# Shaping a minibinder for ribosome hibernation promoting factor

Ribosome hibernation promoting factor poses a mixed chemical problem: an exposed strand edge offers backbone hydrogen bonds, a hydrophobic sheet face needs covering, and a basic helix lies nearby. The starting minibinder lays its first strand along that edge and its helix across that face. All complexes here are computer models, and every binding outcome is a prediction drawn from them.

Target: MRYQISGKQIDIGEALQTHVKAELGEVVEKYAQRPTDAVIVFSKAAHEFVCEATIHLSTGLNASAKGSASEVYAAFEACREKMDKQLRRHKRRLRDHHHKRTAPVEFDGGSSYILAPTDEGDESQAISDQPIVIAEMETKIPSITVGEAVMQMELAGQKMLVFRNEGHGGVNVVYRRDDGNIGWIDPRNSK

Starting binder: DDEETIKIIIEETDDNLYVYVYLADDDDDGDYFTLKGVAKINKKNTDDIIEEIALAVVELLNQ

In silico complex, binder last:
Amino acid sequence: MRYQISGKQIDIGEALQTHVKAELGEVVEKYAQRPTDAVIVFSKAAHEFVCEATIHLSTGLNASAKGSASEVYAAFEACREKMDKQLRRHKRRLRDHHHKRTAPVEFDGGSSYILAPTDEGDESQAISDQPIVIAEMETKIPSITVGEAVMQMELAGQKMLVFRNEGHGGVNVVYRRDDGNIGWIDPRNSK
Amino acid sequence: DDEETIKIIIEETDDNLYVYVYLADDDDDGDYFTLKGVAKINKKNTDDIIEEIALAVVELLNQ
Repeated sequence: MRYQISGKQIDIGEALQTHVKAELGEVVEKYAQRPTDAVIVFSKAAHEFVCEATIHLSTGLNASAKGSASEVYAAFEACREKMDKQLRRHKRRLRDHHHKRTAPVEFDGGSSYILAPTDEGDESQAISDQPIVIAEMETKIPSITVGEAVMQMELAGQKMLVFRNEGHGGVNVVYRRDDGNIGWIDPRNSK
Repeated sequence: DDEETIKIIIEETDDNLYVYVYLADDDDDGDYFTLKGVAKINKKNTDDIIEEIALAVVELLNQ
């Protein structure tokens, strides 16, 4: 994660910058999984220091917090506590997260894996391996039958539809296969 | 009201697709998404990319 730490009308010393990187890095390590950069701005308002921090995630999501205090280290600590709260709420499953981890899973087609969201990919031949976002979607998961899901997918002209199977409560997907037939993935019946 | 919201982000490299699946969290301070997981799909080892993405999404959402 890259840090951009600046001050408006105040000097930002190396000790403060080191403190910010250490403390905010700890918060991010607990709760966020693919941070790209953090922007931290210190300023002075009347008799108080103000710290405003924004953490950017690889998904384009941002978490922002602002703190103030009579001393600059205390202003950062107030900001950090608010950031901790916001990130912890996003990880309401933090207590469950210690019992549940993303593990590698092989799919049909060979070399596909489910990875933890880390940047620890081993070196391969892909020197120009810079990820580019090609799709981003936000959708609700309807509770419907498989037949209704197929009809909705076809009506919308989509190639895939995620739904909750109202018969058993599990998340299923229907999709259009390359041969033109409809595929249905239900992890209870899949393979 | 009781509908689940997800966000799916697909990143592409020369050889792979990376499928990120997020769930929406309800909280006091706004809407945020929590990462469920990431799947890596090797484009060269499959002819049906939609099927591989569908498999990845189902696996990540049913953990």

Each candidate makes substitutions in the incumbent, the best binder so far.

## 1. N45K+I50L

Q: Binder N45 grazes target G109, while I50, in the helix, rests on target K159 and Y175. What happens to binding with N45K+I50L?

A: It likely goes up, and this candidate becomes the incumbent. K45 finds no steady partner, but L50 keeps both contacts and adds target M160. Leucine may fit this patch better, though the pose also shifts and neither substitution is tested alone.

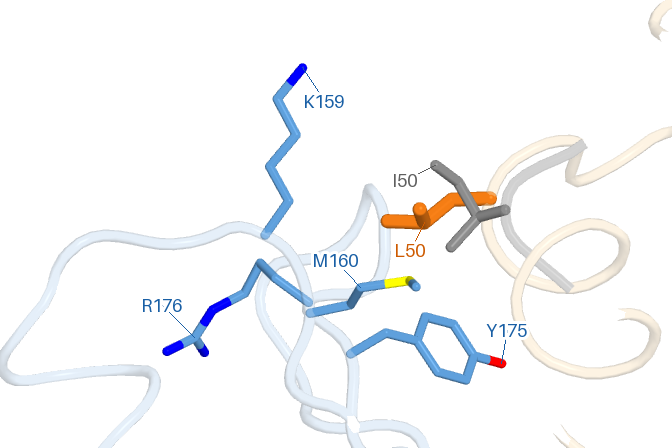
I50L beside target K159, M160 and Y175, with the old side chain gray, the new one orange and target residues blue. The close-ups each come from a single predicted structure, whose polar contacts are dashed; a bond that most other predictions lack is treated as absent in the text.

## 2. I41N+L50N+A56L

Q: Binder I41 brushes target S111 and S112, L50 sits against target K159, M160 and Y175, and A56 skims target F107. Does I41N+L50N+A56L hold on more tightly?

A: Seemingly not; its predicted grip loosens greatly. N41 and L56 make no lasting contact, and N50 trades its packing for a hydrogen bond to the backbone of target R176. That is plausibly poor compensation for uncovering a hydrophobic patch.

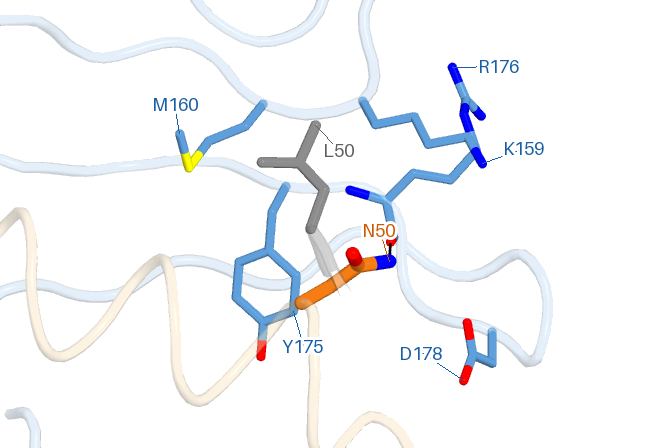
L50N near target M160, Y175 and R176.

## 3. Y32L+L55K+V57I+E59A

Q: Binder Y32 has no steady partner in the incumbent, while L55, V57 and E59 touch target I185, V162 and F107, respectively. Is Y32L+L55K+V57I+E59A expected to increase affinity?

A: Yes, an increase is expected, and all four carry forward. L32 nestles against target L61, Q86 and H90, and I57 reaches target V173 as well as V162. K55 and A59 keep their predecessors' partners. The added nonpolar contact probably helps, but the credit cannot be divided.

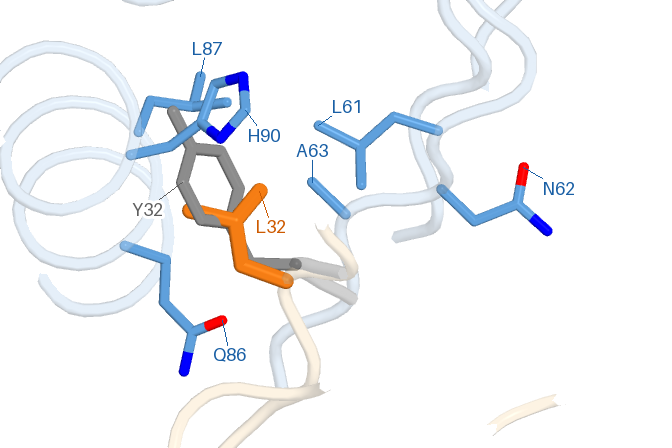
Y32L among target L61, Q86 and H90, with the old binder laid onto the new pose.

## 4. T13Q+L61D

Q: Binder T13 lies against target D129 and P131, and binder L61 against target V171. Does T13Q+L61D leave binding intact?

A: No, it severely impairs predicted binding. Q13 retains only P131, and D61 still meets V171 in a shifted pose. Pressing a carboxylate against valine is the likelier cost, since charged groups favor water.

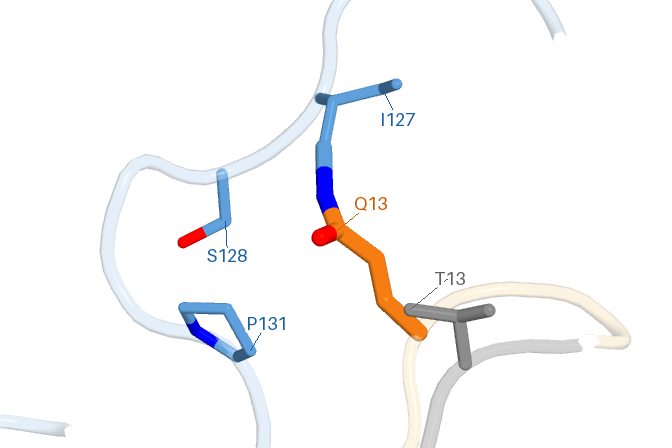
T13Q near target I127, S128 and P131, with the old binder laid onto the new pose.

## 5. T34S+A56G+Q63I

Q: Binder T34 and Q63 only graze target R93 and K100, respectively, while A56 rests on target F107. Does T34S+A56G+Q63I bind more tightly than the incumbent?

A: No, far less tightly by prediction, and the model cannot place it reliably. Glycine may loosen the helix while removing the methyl group that meets F107.

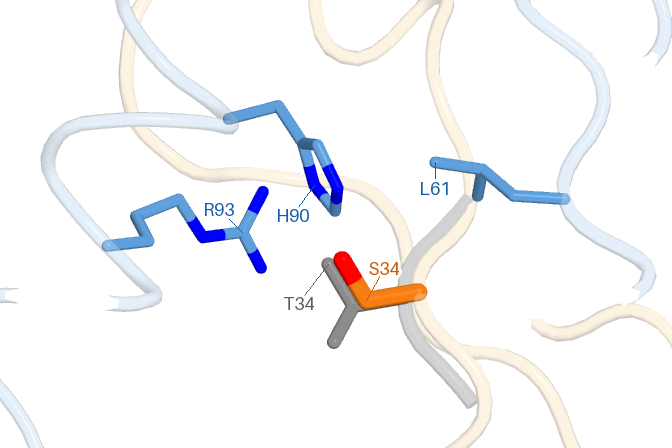
T34S near target L61, H90 and R93, overlaid on the incumbent's pose.

## 6. T13N+Y22F

Q: Binder T13 contacts target D129 and P131, whereas Y22 has no regular partner. What happens to binding with T13N+Y22F?

A: It likely stays put, so the incumbent remains. N13 only brushes the old partners, while F22 picks up target N62. The loss and gain may cancel, or both may matter little.

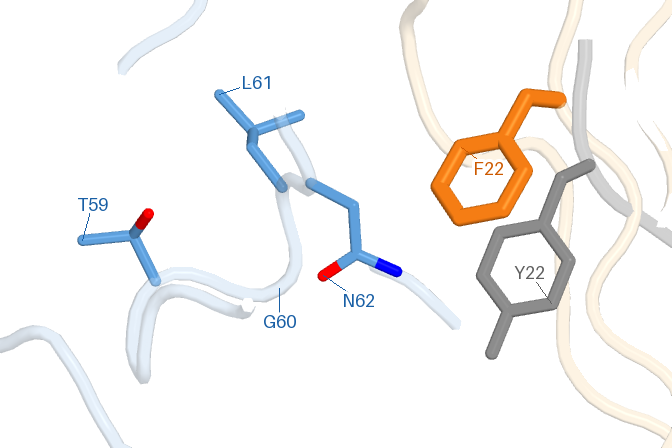
Y22F beside target G60, L61 and N62.

## 7. I10S+E11D+E12H+D29A

Q: Binder I10 and E12 form backbone hydrogen bonds along target I132, I134 and A135, and both cover I134. E11 lies over target P131 through V133, and D29 touches target K82. Does I10S+E11D+E12H+D29A hold on more tightly?

A: Seemingly not; the modelled grip is much weaker. S10 keeps only the backbone bond to A135, H12 hardly reaches the strand, and D11 and A29 lose steady contact. This end of the strand pairing appears to fray, perhaps because serine and aspartate favor strands poorly and I134 loses its cover.

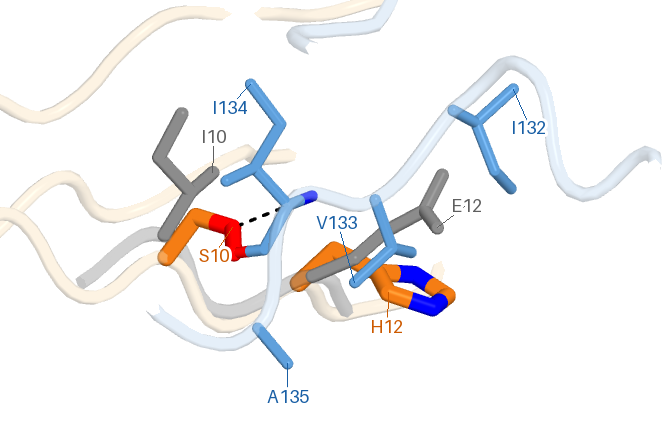
I10S and E12H along target I132 through A135, with the old binder laid onto the new pose.

## 8. D27A+I53Y+A56P

Q: Binder D27 has no steady contact, while I53 leans on target M160 and A56 on target F107. Is D27A+I53Y+A56P expected to increase affinity?

A: No; a large decrease is expected, and no dependable pose emerges. Proline lacks the amide hydrogen a helix needs, and tyrosine may crowd M160. Either could be responsible.

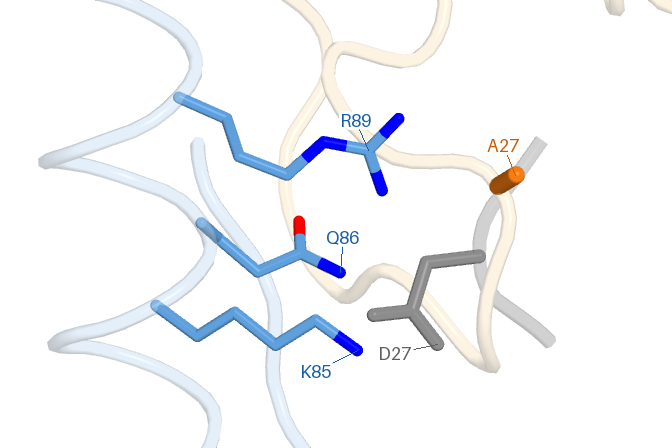
D27A near target K85, Q86 and R89, overlaid on the incumbent's pose.

## 9. E4L+A54F

Q: Binder E4 makes a backbone hydrogen bond with target I141 and a salt bridge with target R164. Binder A54 tucks against target V173 and Y175. Does E4L+A54F leave binding intact?

A: No, predicted binding falls sharply and the binder's placement becomes uncertain. Leucine cannot form the salt bridge, but the stronger suspect is a phenyl ring forced into space that a methyl group occupied.

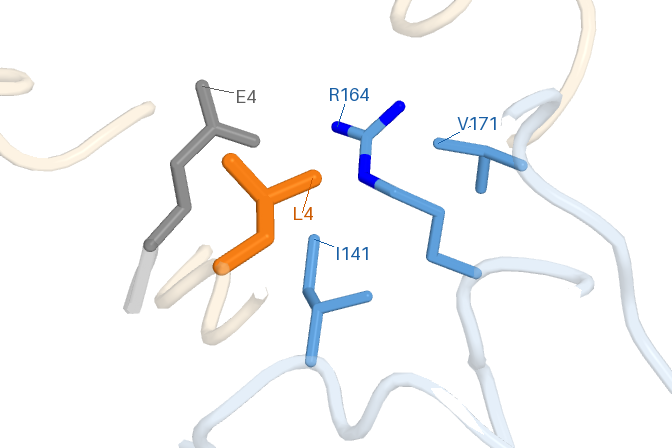
E4L near target I141, R164 and V171, overlaid on the incumbent's pose.

## 10. A39V+D48E+A54S+A59I

Q: Binder A39 and A59 both touch target F107, D48 skims target Y175, and A54 meets target V173 and Y175. Does A39V+D48E+A54S+A59I bind more tightly than the incumbent?

A: No, it is computed to bind far less tightly, without a trustworthy pose. Two branched side chains may crowd F107, and serine brings a hydroxyl to a largely nonpolar contact. Together with A54F, this hints that position 54 should be small and nonpolar.

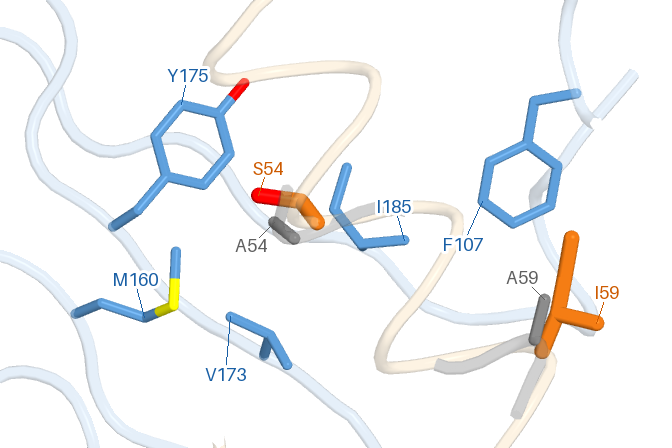
A54S and A59I near target F107, V173 and Y175, overlaid on the incumbent's pose.

## 11. G30M+I57F

Q: Binder G30 makes no lasting contact, while I57 fits against target V162 and V173. What happens to binding with G30M+I57F?

A: It likely goes down steeply, and the model settles on no clear arrangement. A site that accepts valine and isoleucine may lack room for a ring. Losing glycine could also strain the binder's own backbone.

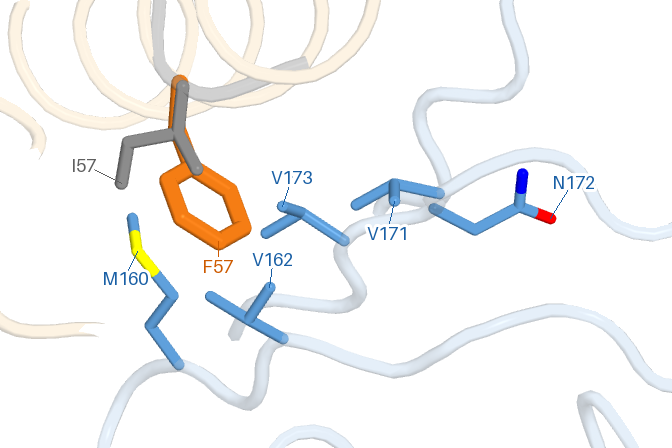
I57F near target M160, V162 and V173, overlaid on the incumbent's pose.

## 12. T5Q+V38Y+N42R

Q: Binder T5 touches target E138, and N42 brushes target D108. Binder V38 rests on target P104 and shares a backbone hydrogen bond with V105. Does T5Q+V38Y+N42R hold on more tightly?

A: Seemingly not; its predicted grip stays similar, and the incumbent stands. Q5 switches to target K140, and R42 has no steady partner. Y38 keeps P104, adds target L115 and hydrogen bonds to the backbone of L115 and A116, but gives up V105. These exchanges appear roughly even.

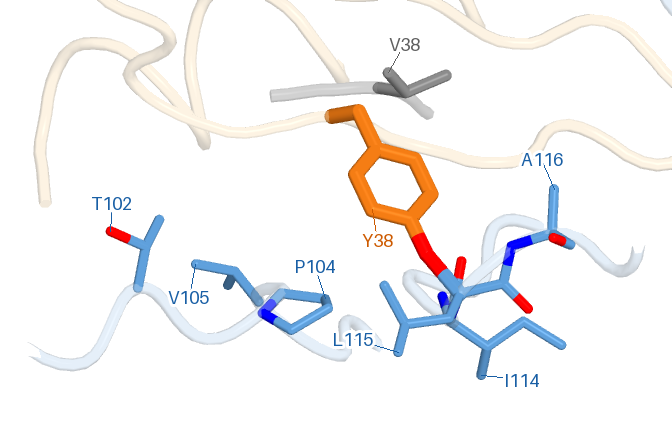
V38Y among target P104, V105, L115 and A116.

## 13. E4Q+E11A+D31V

Q: Binder E4 pairs with the backbone of target I141 and the charge of target R164. E11 covers target P131 through V133, and D31 has no steady contact. Is E4Q+E11A+D31V expected to increase affinity?

A: Yes, an increase is expected, making this the incumbent. Q4 loses the salt bridge but keeps the backbone bond and leans on I141. A11 retains P131 and V133, and V31 gains a backbone hydrogen bond with target S64. Valine's preference for strands may support that pairing, and shedding three carboxylates may ease burial; their separate effects are unknown.

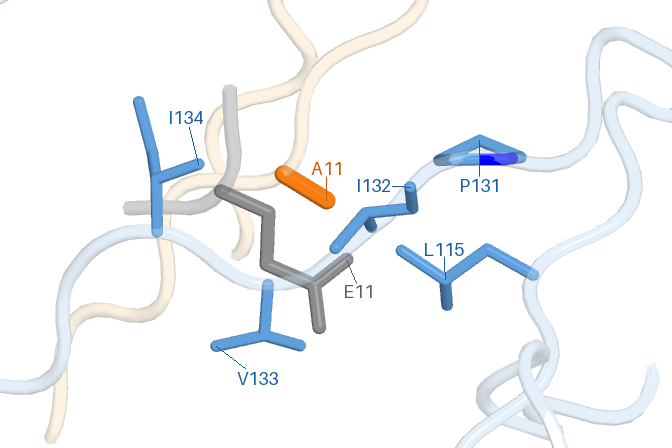
E11A beside target P131, I132 and V133.

## 14. L50Y+V58I

Q: Binder L50 lies on target M160 and Y175, while V58 sits among target N172, V173, I185 and P187. Does L50Y+V58I leave binding intact?

A: No, it is predicted to impair binding badly. Y50 swaps Y175 for target K159, and I58 keeps the same partners. However, binder I57 loses target V173, binder L61 leaves target V171, and binder N62 loses its hydrogen bond to that residue's backbone. The added bulk may prop the helix away from the sheet.

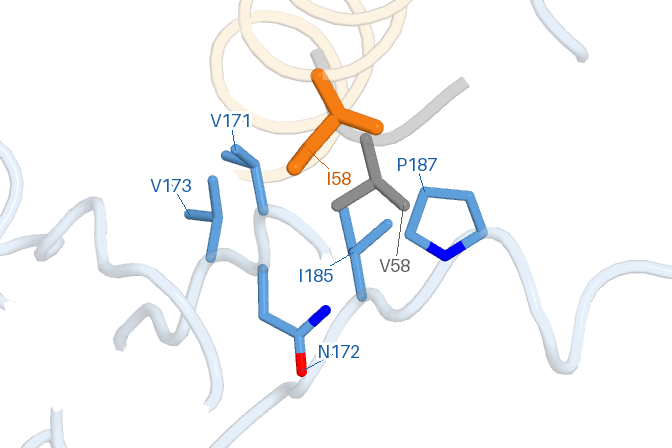
V58I among target N172, V173, I185 and P187.

## 15. D14E+V31G+F33D+E51Y

Q: Binder D14 has no regular partner, V31 pairs with the backbone of target S64, F33 contacts target N62 and E138, and E51 rests on target Y175. Does D14E+V31G+F33D+E51Y bind more tightly than the incumbent?

A: No, the prediction is for much looser binding, with no reliable docking. Glycine and aspartate probably weaken the binder's third strand, and D33 could repel E138.

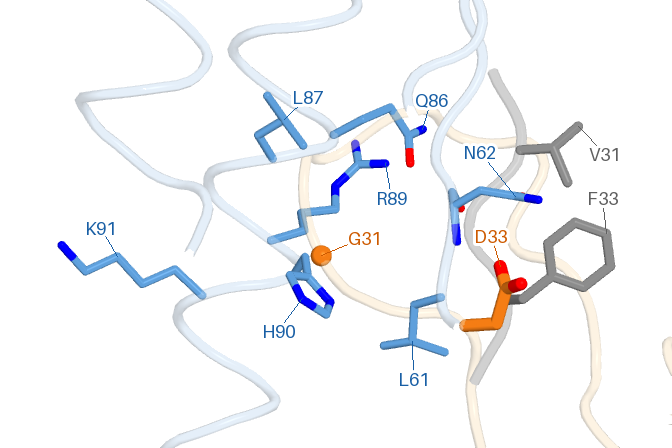
F33D and V31G near target L61, N62 and H90, overlaid on the incumbent's pose.

## 16. A39G+K40R+V58A

Q: Binder A39 and K40 make no steady target contact, while V58 nests among target N172, V173, I185 and P187. What happens to binding with A39G+K40R+V58A?

A: It likely drops a long way, and the pose is unresolved. Alanine may underfill the site that isoleucine seemed to overfill, though glycine could also destabilize the binder's sheet.

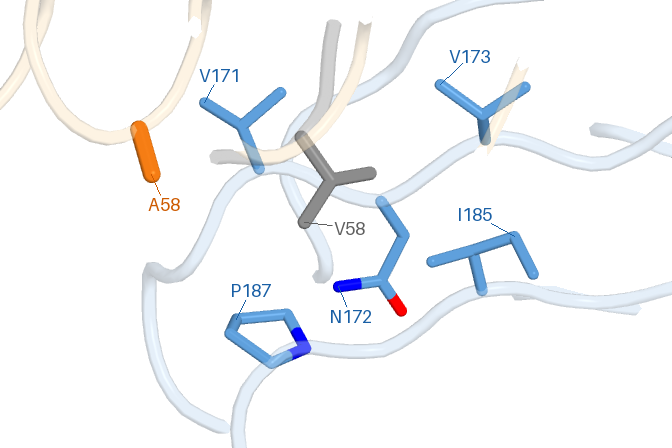
V58A near target N172, V173, I185 and P187, overlaid on the incumbent's pose.

## What this target wants

The best design is candidate 13, carrying E4Q+E11A+D31V+Y32L+N45K+I50L+L55K+V57I+E59A. Its interface is confidently modelled, and its predicted binding is far better than the starting binder's.

Final binder: DDEQTIKIIIAETDDNLYVYVYLADDDDDGVLFTLKGVAKINKKKTDDILEEIAKAIVALLNQ

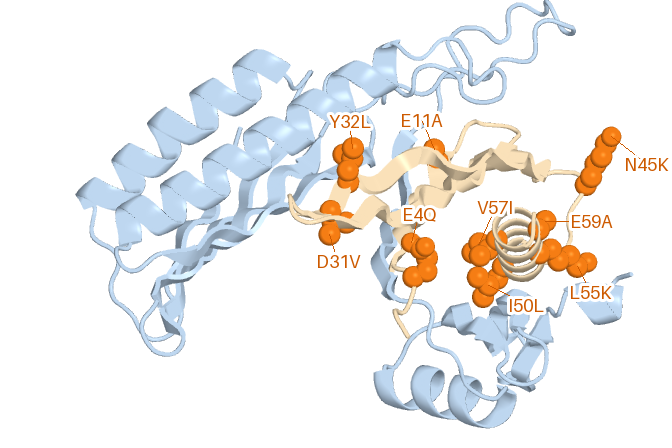
The final complex, with the target pale blue, the binder pale orange and side chains that differ from the start as orange spheres.

The predictions favor an unbroken strand pairing from binder positions 4 to 12 along target I132 through I141, with isoleucines at 6, 8 and 10 supplying nonpolar cover. Binder positions 4 and 11 need no charge. A second contact region suits V31 at target S64, with hydrophobic L32 and F33 alongside, while binder D25 and D27 form salt bridges with target R93 and R89.

On the binder's helix, the models favor closely sized aliphatic residues: leucine at 50, alanine at 54, isoleucine at 57, valine at 58 and leucine at 61. These cover target M160, V162, V171, V173, Y175 and I185. Because substitutions always come in groups, the cautions are inferences: avoid aromatic bulk or polar groups at those positions, resizing V58, glycine or proline within the helix, and poor strand formers where the backbones pair.